# Minibinder mutations against a Desulfovibrionaceae heavy metal-binding domain-containing protein

Target sequence: MLSLLKKPEQETRMPDKIQSAKDLFTSGQFPVVTTKEMPGKNVKRIIGLAAFRGYDMEQAFYGMITRALSNGANAIIGYRENVAFHPDGSKYISCYGTAVRQIEVKA

Starting binder sequence: GSLEEALKIVEELVENPKEVPELKEEIEEIKEIVKEKSDDLYLIERLYDIEDAIEEYEENGIKLDYSEVKELLKEIRERLKKEVQ

Here is the predicted structure of the unmutated complex.
Amino acid sequence: MLSLLKKPEQETRMPDKIQSAKDLFTSGQFPVVTTKEMPGKNVKRIIGLAAFRGYDMEQAFYGMITRALSNGANAIIGYRENVAFHPDGSKYISCYGTAVRQIEVKA
Amino acid sequence: GSLEEALKIVEELVENPKEVPELKEEIEEIKEIVKEKSDDLYLIERLYDIEDAIEEYEENGIKLDYSEVKELLKEIRERLKKEVQ
Repeated sequence: MLSLLKKPEQETRMPDKIQSAKDLFTSGQFPVVTTKEMPGKNVKRIIGLAAFRGYDMEQAFYGMITRALSNGANAIIGYRENVAFHPDGSKYISCYGTAVRQIEVKA
Repeated sequence: GSLEEALKIVEELVENPKEVPELKEEIEEIKEIVKEKSDDLYLIERLYDIEDAIEEYEENGIKLDYSEVKELLKEIRERLKKEVQ
């Protein structure tokens, strides 16, 4: 049986990791930049590709950050996004970049 | 491993400073548990901050700031306490 308010729980919860990633990004603790470097920072280690595909930007973007953070990144450089459409008109969004561990430039 | 086990290790590290080889091993153990069992990405990031400090000591001879490591461990402890209880 479907109620008139049929949007019950299936679209309701964001994963707790997604919210944690969002908090880190919005507080400035996890930068995501389109450039290959950031002023005042040196790349200590390249972690690798961070990528996530979702139906909306929030899922794709913070999913990407979650994967980067889980592997020890503290930033993403070279960020890009791609929006494409399936033949039926539905869309998907890919967010990706290079996950890195970077440190402050000393001196 | 469990988050309760990770908390126990963190509490021991706060109370009993360890030399870098043993500290490094225990941080890795905590990190693997947290990556599997916790949704709090702040915990993971702080654990990597401690690893960065260890690596600076090992690679560049920069003295490990044990009071800073202890403060990071205290933050981790408090967050783990909330998740366990």

All structures and effects described here were computed, and none was confirmed by experiment.

## Binder loops and the ends of helix 3

The first mutant, p.Lys63Pro, altered a binder loop residue with no persistent target contact. The calculation was indifferent to it. Proline also stayed clear of the target, and the starting design remained the parent sequence.

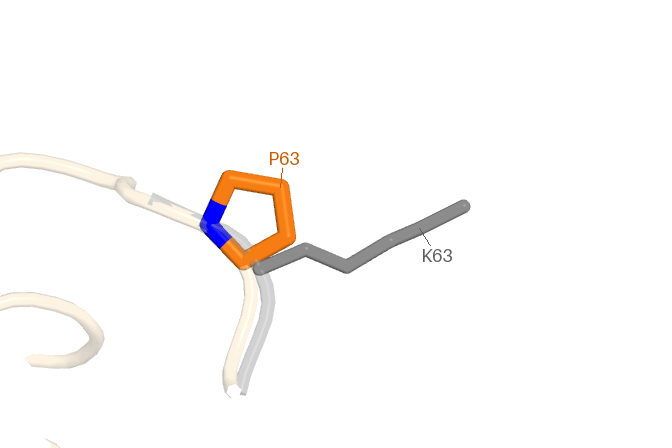
Close-up of p.Lys63Pro, with the old side chain gray and the new one orange; target residues, blue elsewhere, are too distant to be drawn. These views use one predicted model apiece and draw its polar contacts as dashes; a bond that most other predictions lack is treated as absent in the text.

In binder helix 3, p.Leu41Asn was combined with p.Glu55Pro. Leu41 had rested against target Lys17, Ser20, Ala21, Thr66 and Leu69, with a backbone hydrogen bond to Ser20, while Glu55 had formed salt bridges to target Lys44 and Arg45. The pair was strongly disfavored by the calculation, and no reliable complex emerged. A polar amide on a largely nonpolar patch could have been responsible, as could a helical proline replacing an acid.

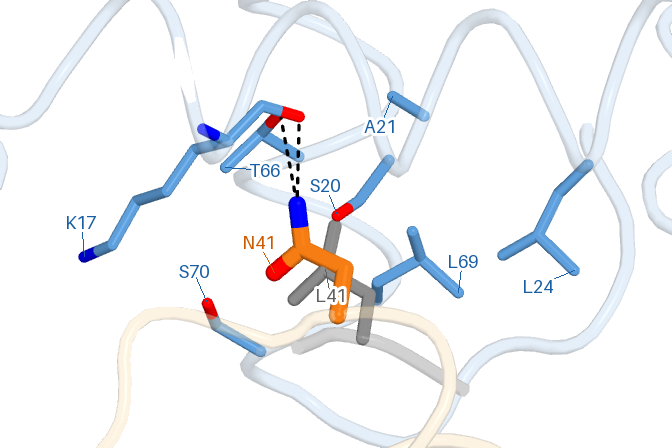
Position of p.Leu41Asn among target Lys17, Ser20, Ala21, Leu24, Thr66, Leu69 and Ser70.

The next mutant carried p.Asp39Glu and p.Glu56Asn. Binder Asp39, in a loop, had lain against target Lys17 and the like-charged Asp16, and Glu56 had only grazed target Lys44 and Ile103. The calculation disfavored this combination. Glu39 stayed beside Asp16 but left Lys17, Asn56 made no lasting contact, and binder Tyr48 came away from target Arg101. Lost packing may have mattered, but neither mutation could be blamed alone.

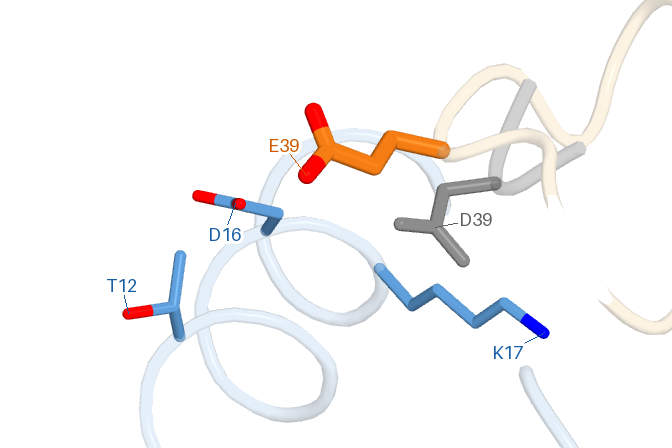
The p.Asp39Glu site with target Thr12, Asp16 and Lys17.

The mutation p.Lys35Glu, at a helix 2 residue that brushed target Lys17 and Ser70, was paired with p.Glu56Leu at the edge of target Lys44 and Ile103. Together they were heavily disfavored, and the binder could not be placed with confidence. Such marginal original contacts did not explain so large an effect.

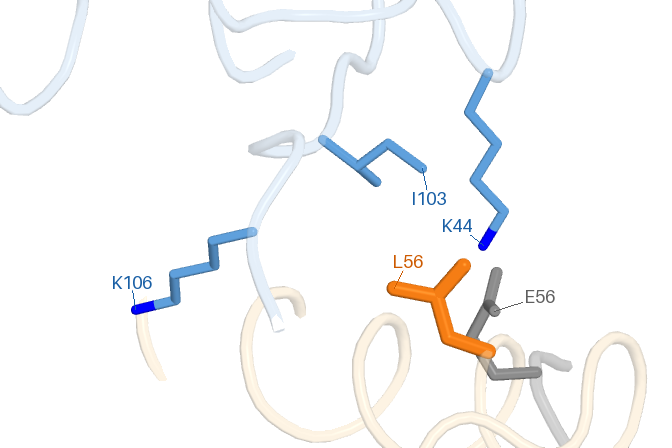
View of p.Glu56Leu near target Lys44, Ile103 and Lys106.

On its own, p.Glu56Lys reversed the charge of the residue skirting target Lys44 and Ile103. It was neither favored nor disfavored. The lysine formed no stable contact, suggesting that this position contributed little in the starting design.

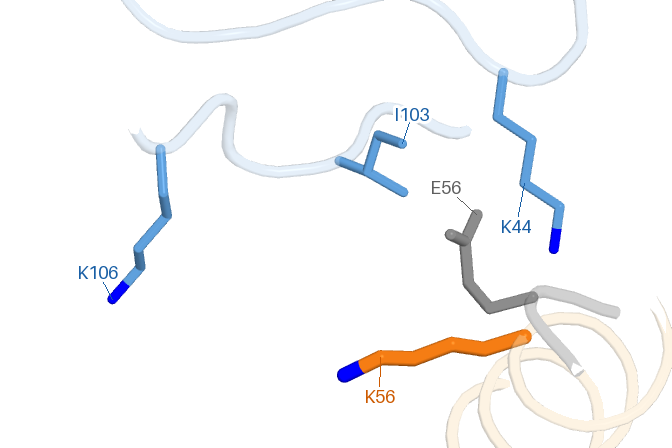
Target Lys44, Ile103 and Lys106 alongside p.Glu56Lys.

## Helix 3 opposite the target's basic strands

Binder Tyr48, which had packed against target Gly72 and Arg101, was replaced in p.Tyr48Lys. The calculation strongly disfavored the mutant and gave no dependable binding mode. A positive charge beside Arg101 was a plausible cause.

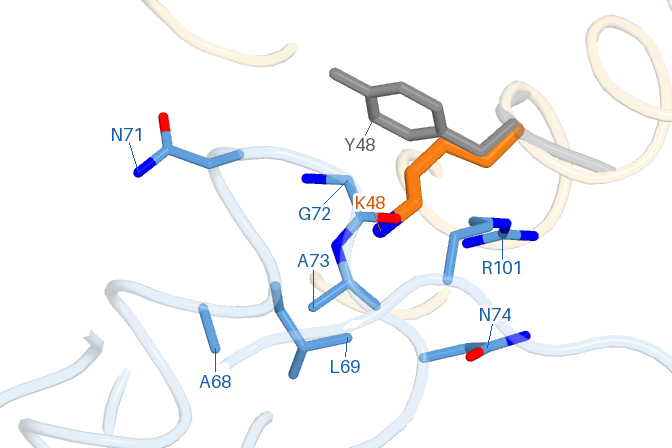
The p.Tyr48Lys mutant overlaid on the parent pose, near target Leu69, Gly72, Ala73, Asn74 and Arg101.

With p.Glu56Ala, the side chain that lightly touched target Lys44 and Ile103 was cut back to a methyl group. The outcome was essentially unchanged. Alanine had no regular target partner, again implying that the glutamate was dispensable in this parent sequence.

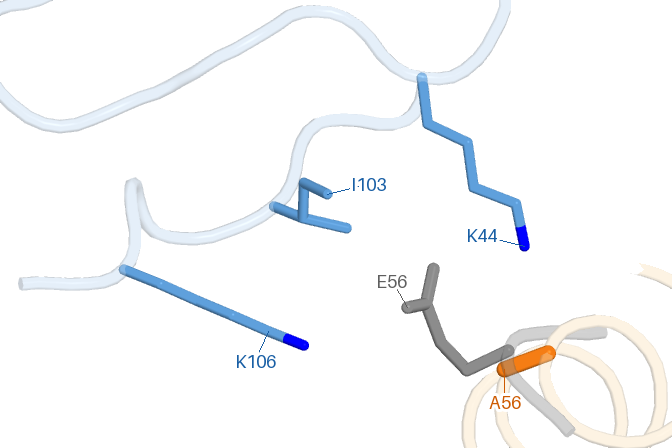
Close-up of p.Glu56Ala with target Lys44, Ile103 and Lys106.

The mutation p.Asp52Asn neutralized a binder residue that had been salt-bridged to target Lys44 and Arg101. It was disfavored by the calculation. Asn52 kept only a hydrogen bond to Lys44. Although binder Glu56 gained a salt bridge to that lysine, binder Glu45 lost its bridge to Arg101 and Tyr48 its packing there. Because the amide is nearly the same shape as the acid, the missing charge was the likely cause.

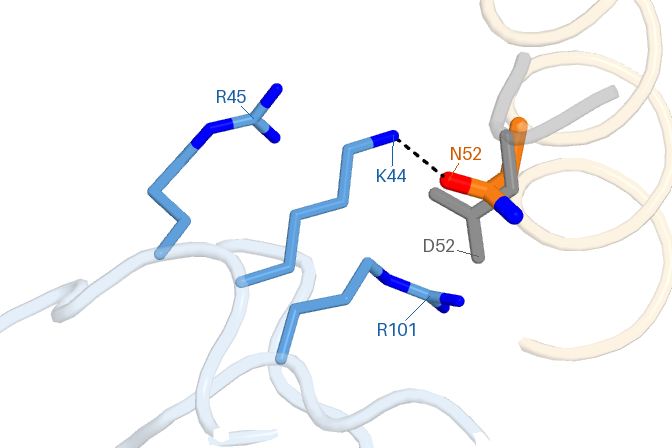
The p.Asp52Asn site facing target Lys44, Arg45 and Arg101.

## Helix 3 along target Leu69 and its neighbors

The mutations p.Ile44Leu and p.Glu68Lys were introduced together. Binder Ile44 had scarcely reached target Leu69, and Glu68, in helix 4, had no sustained target contact. The calculation favored this mutant, which became the parent sequence. Leu44 packed against Leu69, binder Tyr48 gained a hydrogen bond to the backbone of target Ser70, and Lys68 remained outside the interface. Leucine branches farther from the backbone and may have fitted better, although its effect was not separated from that of Lys68.

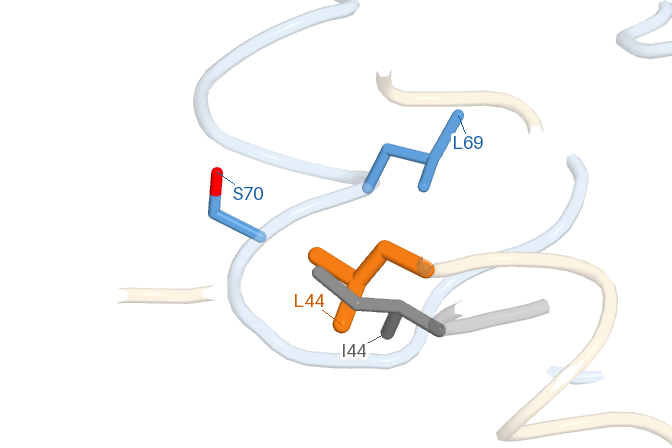
View of p.Ile44Leu beside target Leu69 and Ser70.

Next, p.Glu55Pro alone removed a glutamate that in this parent sequence was salt-bridged to target Lys44. The calculation showed no clear preference. Pro55 made no consistent contact, binder Tyr48 left target Arg101, and binder Lys35 gained a backbone hydrogen bond to target Lys17. This tolerance pointed to p.Leu41Asn as the likelier problem in the earlier double mutant, though the backgrounds differed.

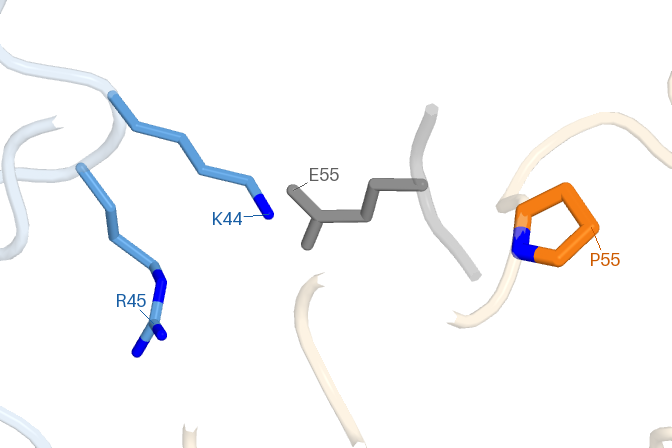
Target Lys44 and Arg45 opposite p.Glu55Pro.

In p.Glu45Leu, a nonpolar side chain replaced a binder glutamate that had paired with target Arg101. This mutant was strongly favored by the calculation and was carried forward. Leu45 nestled against target Leu24, Gln29, Leu69 and Asn74. Binder Glu51 now bridged to Arg101 while Asp49 ceased to, and the Tyr48 hydrogen bond moved from the backbone of target Ser70 to that of Leu69. Covering the target's leucines was probably worth more than the original ion pair, especially with another acid available for Arg101.

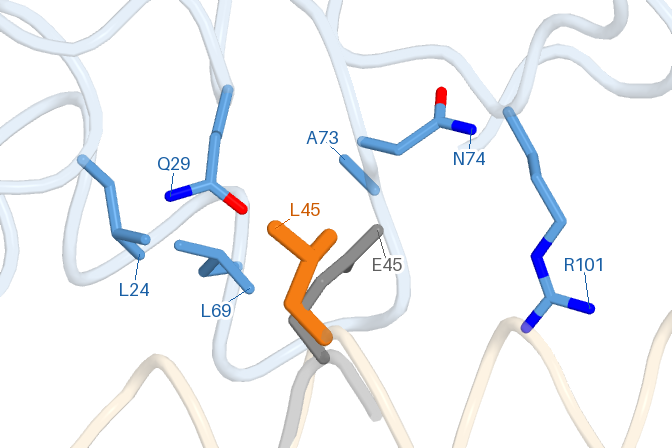
The p.Glu45Leu site amid target Leu24, Gln29, Leu69, Ala73, Asn74 and Arg101.

The mutation p.Tyr42Phe removed the hydroxyl from a binder ring lying on target Leu24. It made no appreciable difference. Phenylalanine kept that packing, so the hydroxyl appeared unnecessary.

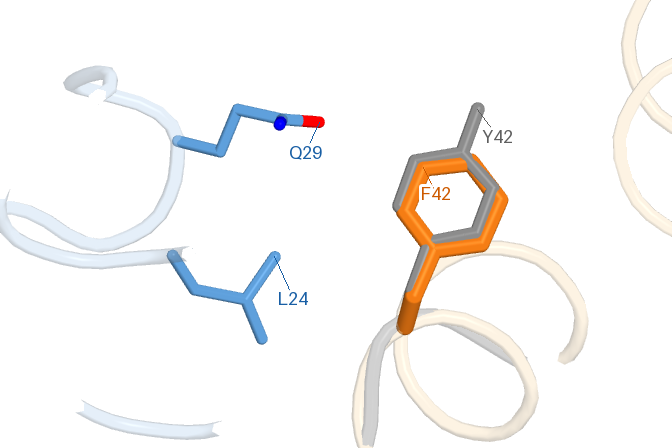
Close-up of p.Tyr42Phe with target Leu24 and Gln29.

Binder Tyr48, which now packed on target Leu69 and Gly72 and hydrogen-bonded to their backbones, was changed by p.Tyr48Gln. The result was neutral, and tyrosine was retained. Glutamine kept the hydrogen bond to Leu69 and the packing on Gly72, and added hydrogen bonding with target Arg101. Binder Leu44 settled against Leu69, and Asp49 replaced Glu51 as a partner of Arg101. The ring thus seemed replaceable by an uncharged hydrogen-bonding group, unlike the lysine tried in the starting design.

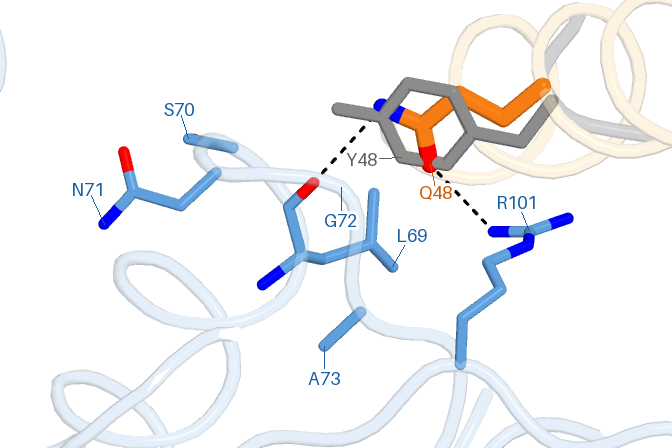
View of p.Tyr48Gln along target Leu69, Ser70, Asn71, Gly72, Ala73 and Arg101.

The mutation p.Leu45Ile reshaped the binder side chain that touched target Leu24, Gln29, Leu69 and Asn74. The calculation favored neither isomer, and leucine stayed. Isoleucine reached only Leu69 and Asn74, suggesting that nonpolar character mattered more here than exact shape.

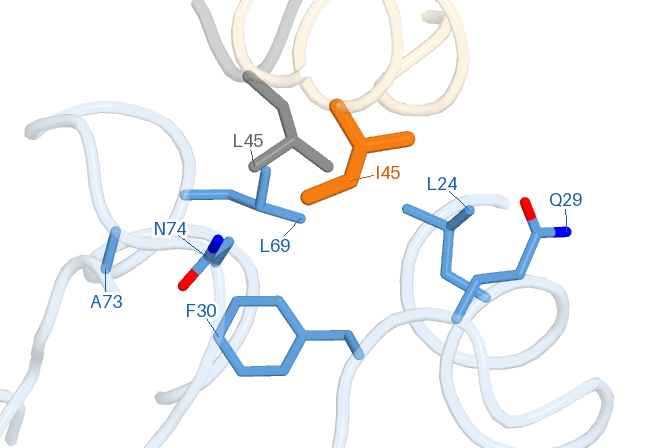
Target Leu24, Gln29, Phe30, Leu69, Ala73 and Asn74 around p.Leu45Ile.

## The flanks: helix 2 and the C-terminal part of helix 3

As a single mutation, p.Lys35Glu reversed the charge of the binder residue that had brushed target Lys17 and Ser70. It was favored by the calculation and entered the parent sequence. Glu35 made no persistent contact, though binder Leu44 packed against target Leu69. An acid may have suited the nearby target lysines at long range, but direct contacts did not explain the gain. The same mutation had fared very differently alongside p.Glu56Leu in the starting design.

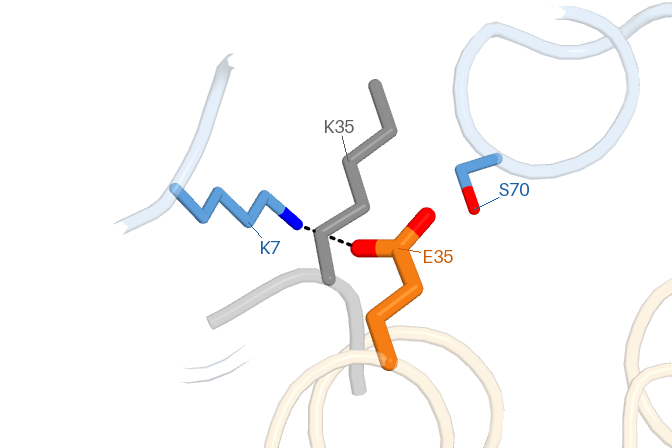
The p.Lys35Glu site with target Lys7 and Ser70.

Binder Glu56, by now salt-bridged to target Lys44, was shortened in p.Glu56Asp. The calculation disfavored the change. Aspartate kept the bridge, but packing was lost between binder Leu44 and target Leu69, binder Tyr48 and target Ala73, and binder Asp52 and target Ile103. Reaching Lys44 with a shorter side chain may have shifted the helix, a strain that the previously tolerated alanine and lysine, which formed no bridge, would have avoided.

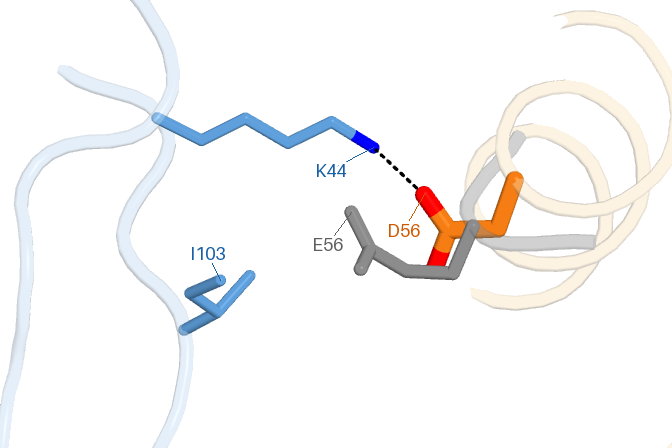
Close-up of p.Glu56Asp with target Lys44 and Ile103.

In p.Glu55Lys, a base replaced the binder acid that packed on target Lys44 and formed salt bridges with it and Arg45. This mutant was disfavored. Lys55 sat near the like-charged Arg45, and binder Tyr48 gave up its hold on target Leu69 and its hydrogen bond to Gly72, bonding instead to the Ser70 backbone. New contacts from binder Asp49 to target Arg101 and Asp52 to target Lys44 did not compensate. Repulsion could explain why lysine was penalized where uncharged proline had earlier been tolerated.

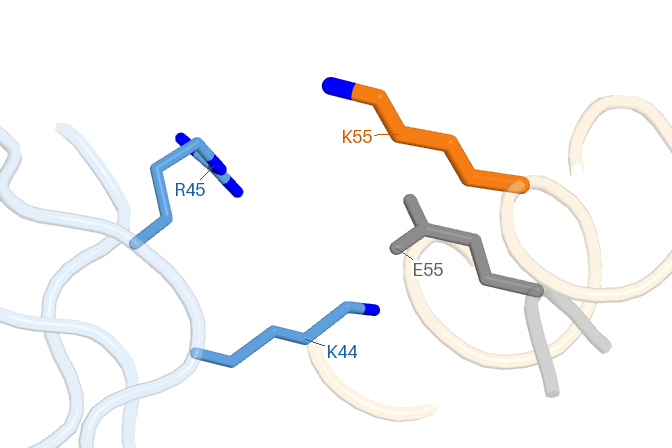
View of p.Glu55Lys facing target Lys44 and Arg45.

The mutation p.Lys37Tyr altered a helix 2 residue in glancing contact with target Arg13. The calculation registered no real change. The ring found no lasting partner, consistent with a peripheral position.

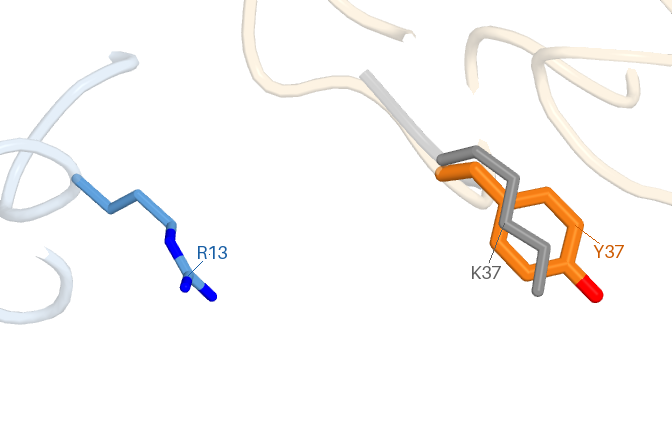
Target Arg13 near p.Lys37Tyr.

Another mutant joined the reversion p.Leu44Ile to p.Glu55Ile. Binder Leu44 had packed on target Leu69, and Glu55 had paired with target Lys44 and Arg45. The combination was disfavored by the calculation. Ile44 only skimmed Leu69, and Ile55 had no stable contact. Binder Leu45 left target Gln29, and Tyr48 again moved from Leu69 to Ser70, with Asp49 and Asp52 gaining the same contacts as in the p.Glu55Lys mutant. Poorer packing, lost ion pairs or both may have been responsible.

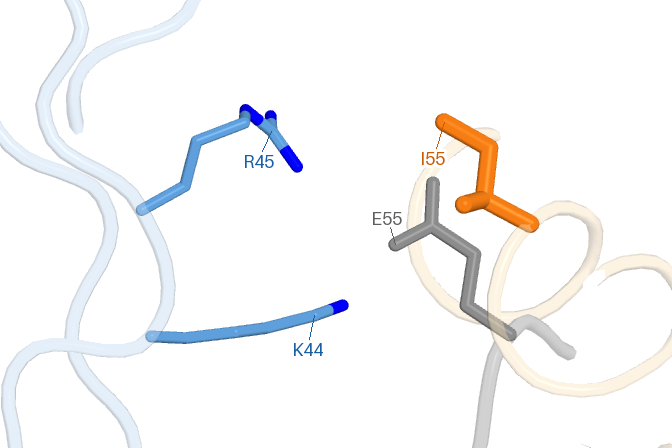
The p.Glu55Ile site with target Lys44 and Arg45.

## The interface as a whole

The best design carried p.Lys35Glu, p.Ile44Leu, p.Glu45Leu and p.Glu68Lys. It was strongly favored over the starting design, and its interface was predicted with confidence.

Final binder sequence: GSLEEALKIVEELVENPKEVPELKEEIEEIKEIVEEKSDDLYLLLRLYDIEDAIEEYEENGIKLDYSKVKELLKEIRERLKKEVQ

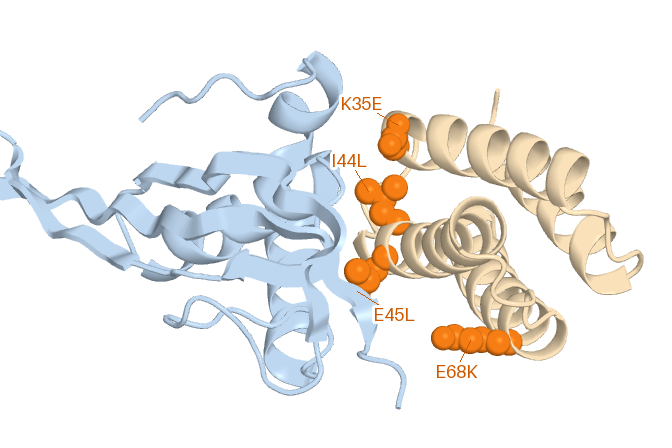
The final complex, with the target pale blue, the binder pale orange and side chains that differ from the start shown as orange spheres.

The predictions favored a binder helix that was nonpolar at one end and acidic at the other. Binder Leu41, Leu44 and Leu45, with tyrosine or phenylalanine at 42, covered the target patch around Ala21, Leu24 and Leu69. The clearest gain came from an aliphatic residue in place of the acid at 45, whereas support for leucine at 41 and 44 rested on double mutants. Position 48 accepted tyrosine or glutamine, each hydrogen-bonding to the backbone of target Leu69.

Farther along, target Lys44, Arg45 and Arg101 were best met by binder Asp52 and Glu55, supported by Glu51 and Glu56. Glutamate was also preferred to lysine at binder position 35 once the nonpolar contacts were in place. The predictions argued against lysine at 48 or 55, neutralizing Asp52, shortening Glu56 to aspartate and, less certainly, a polar residue at 41.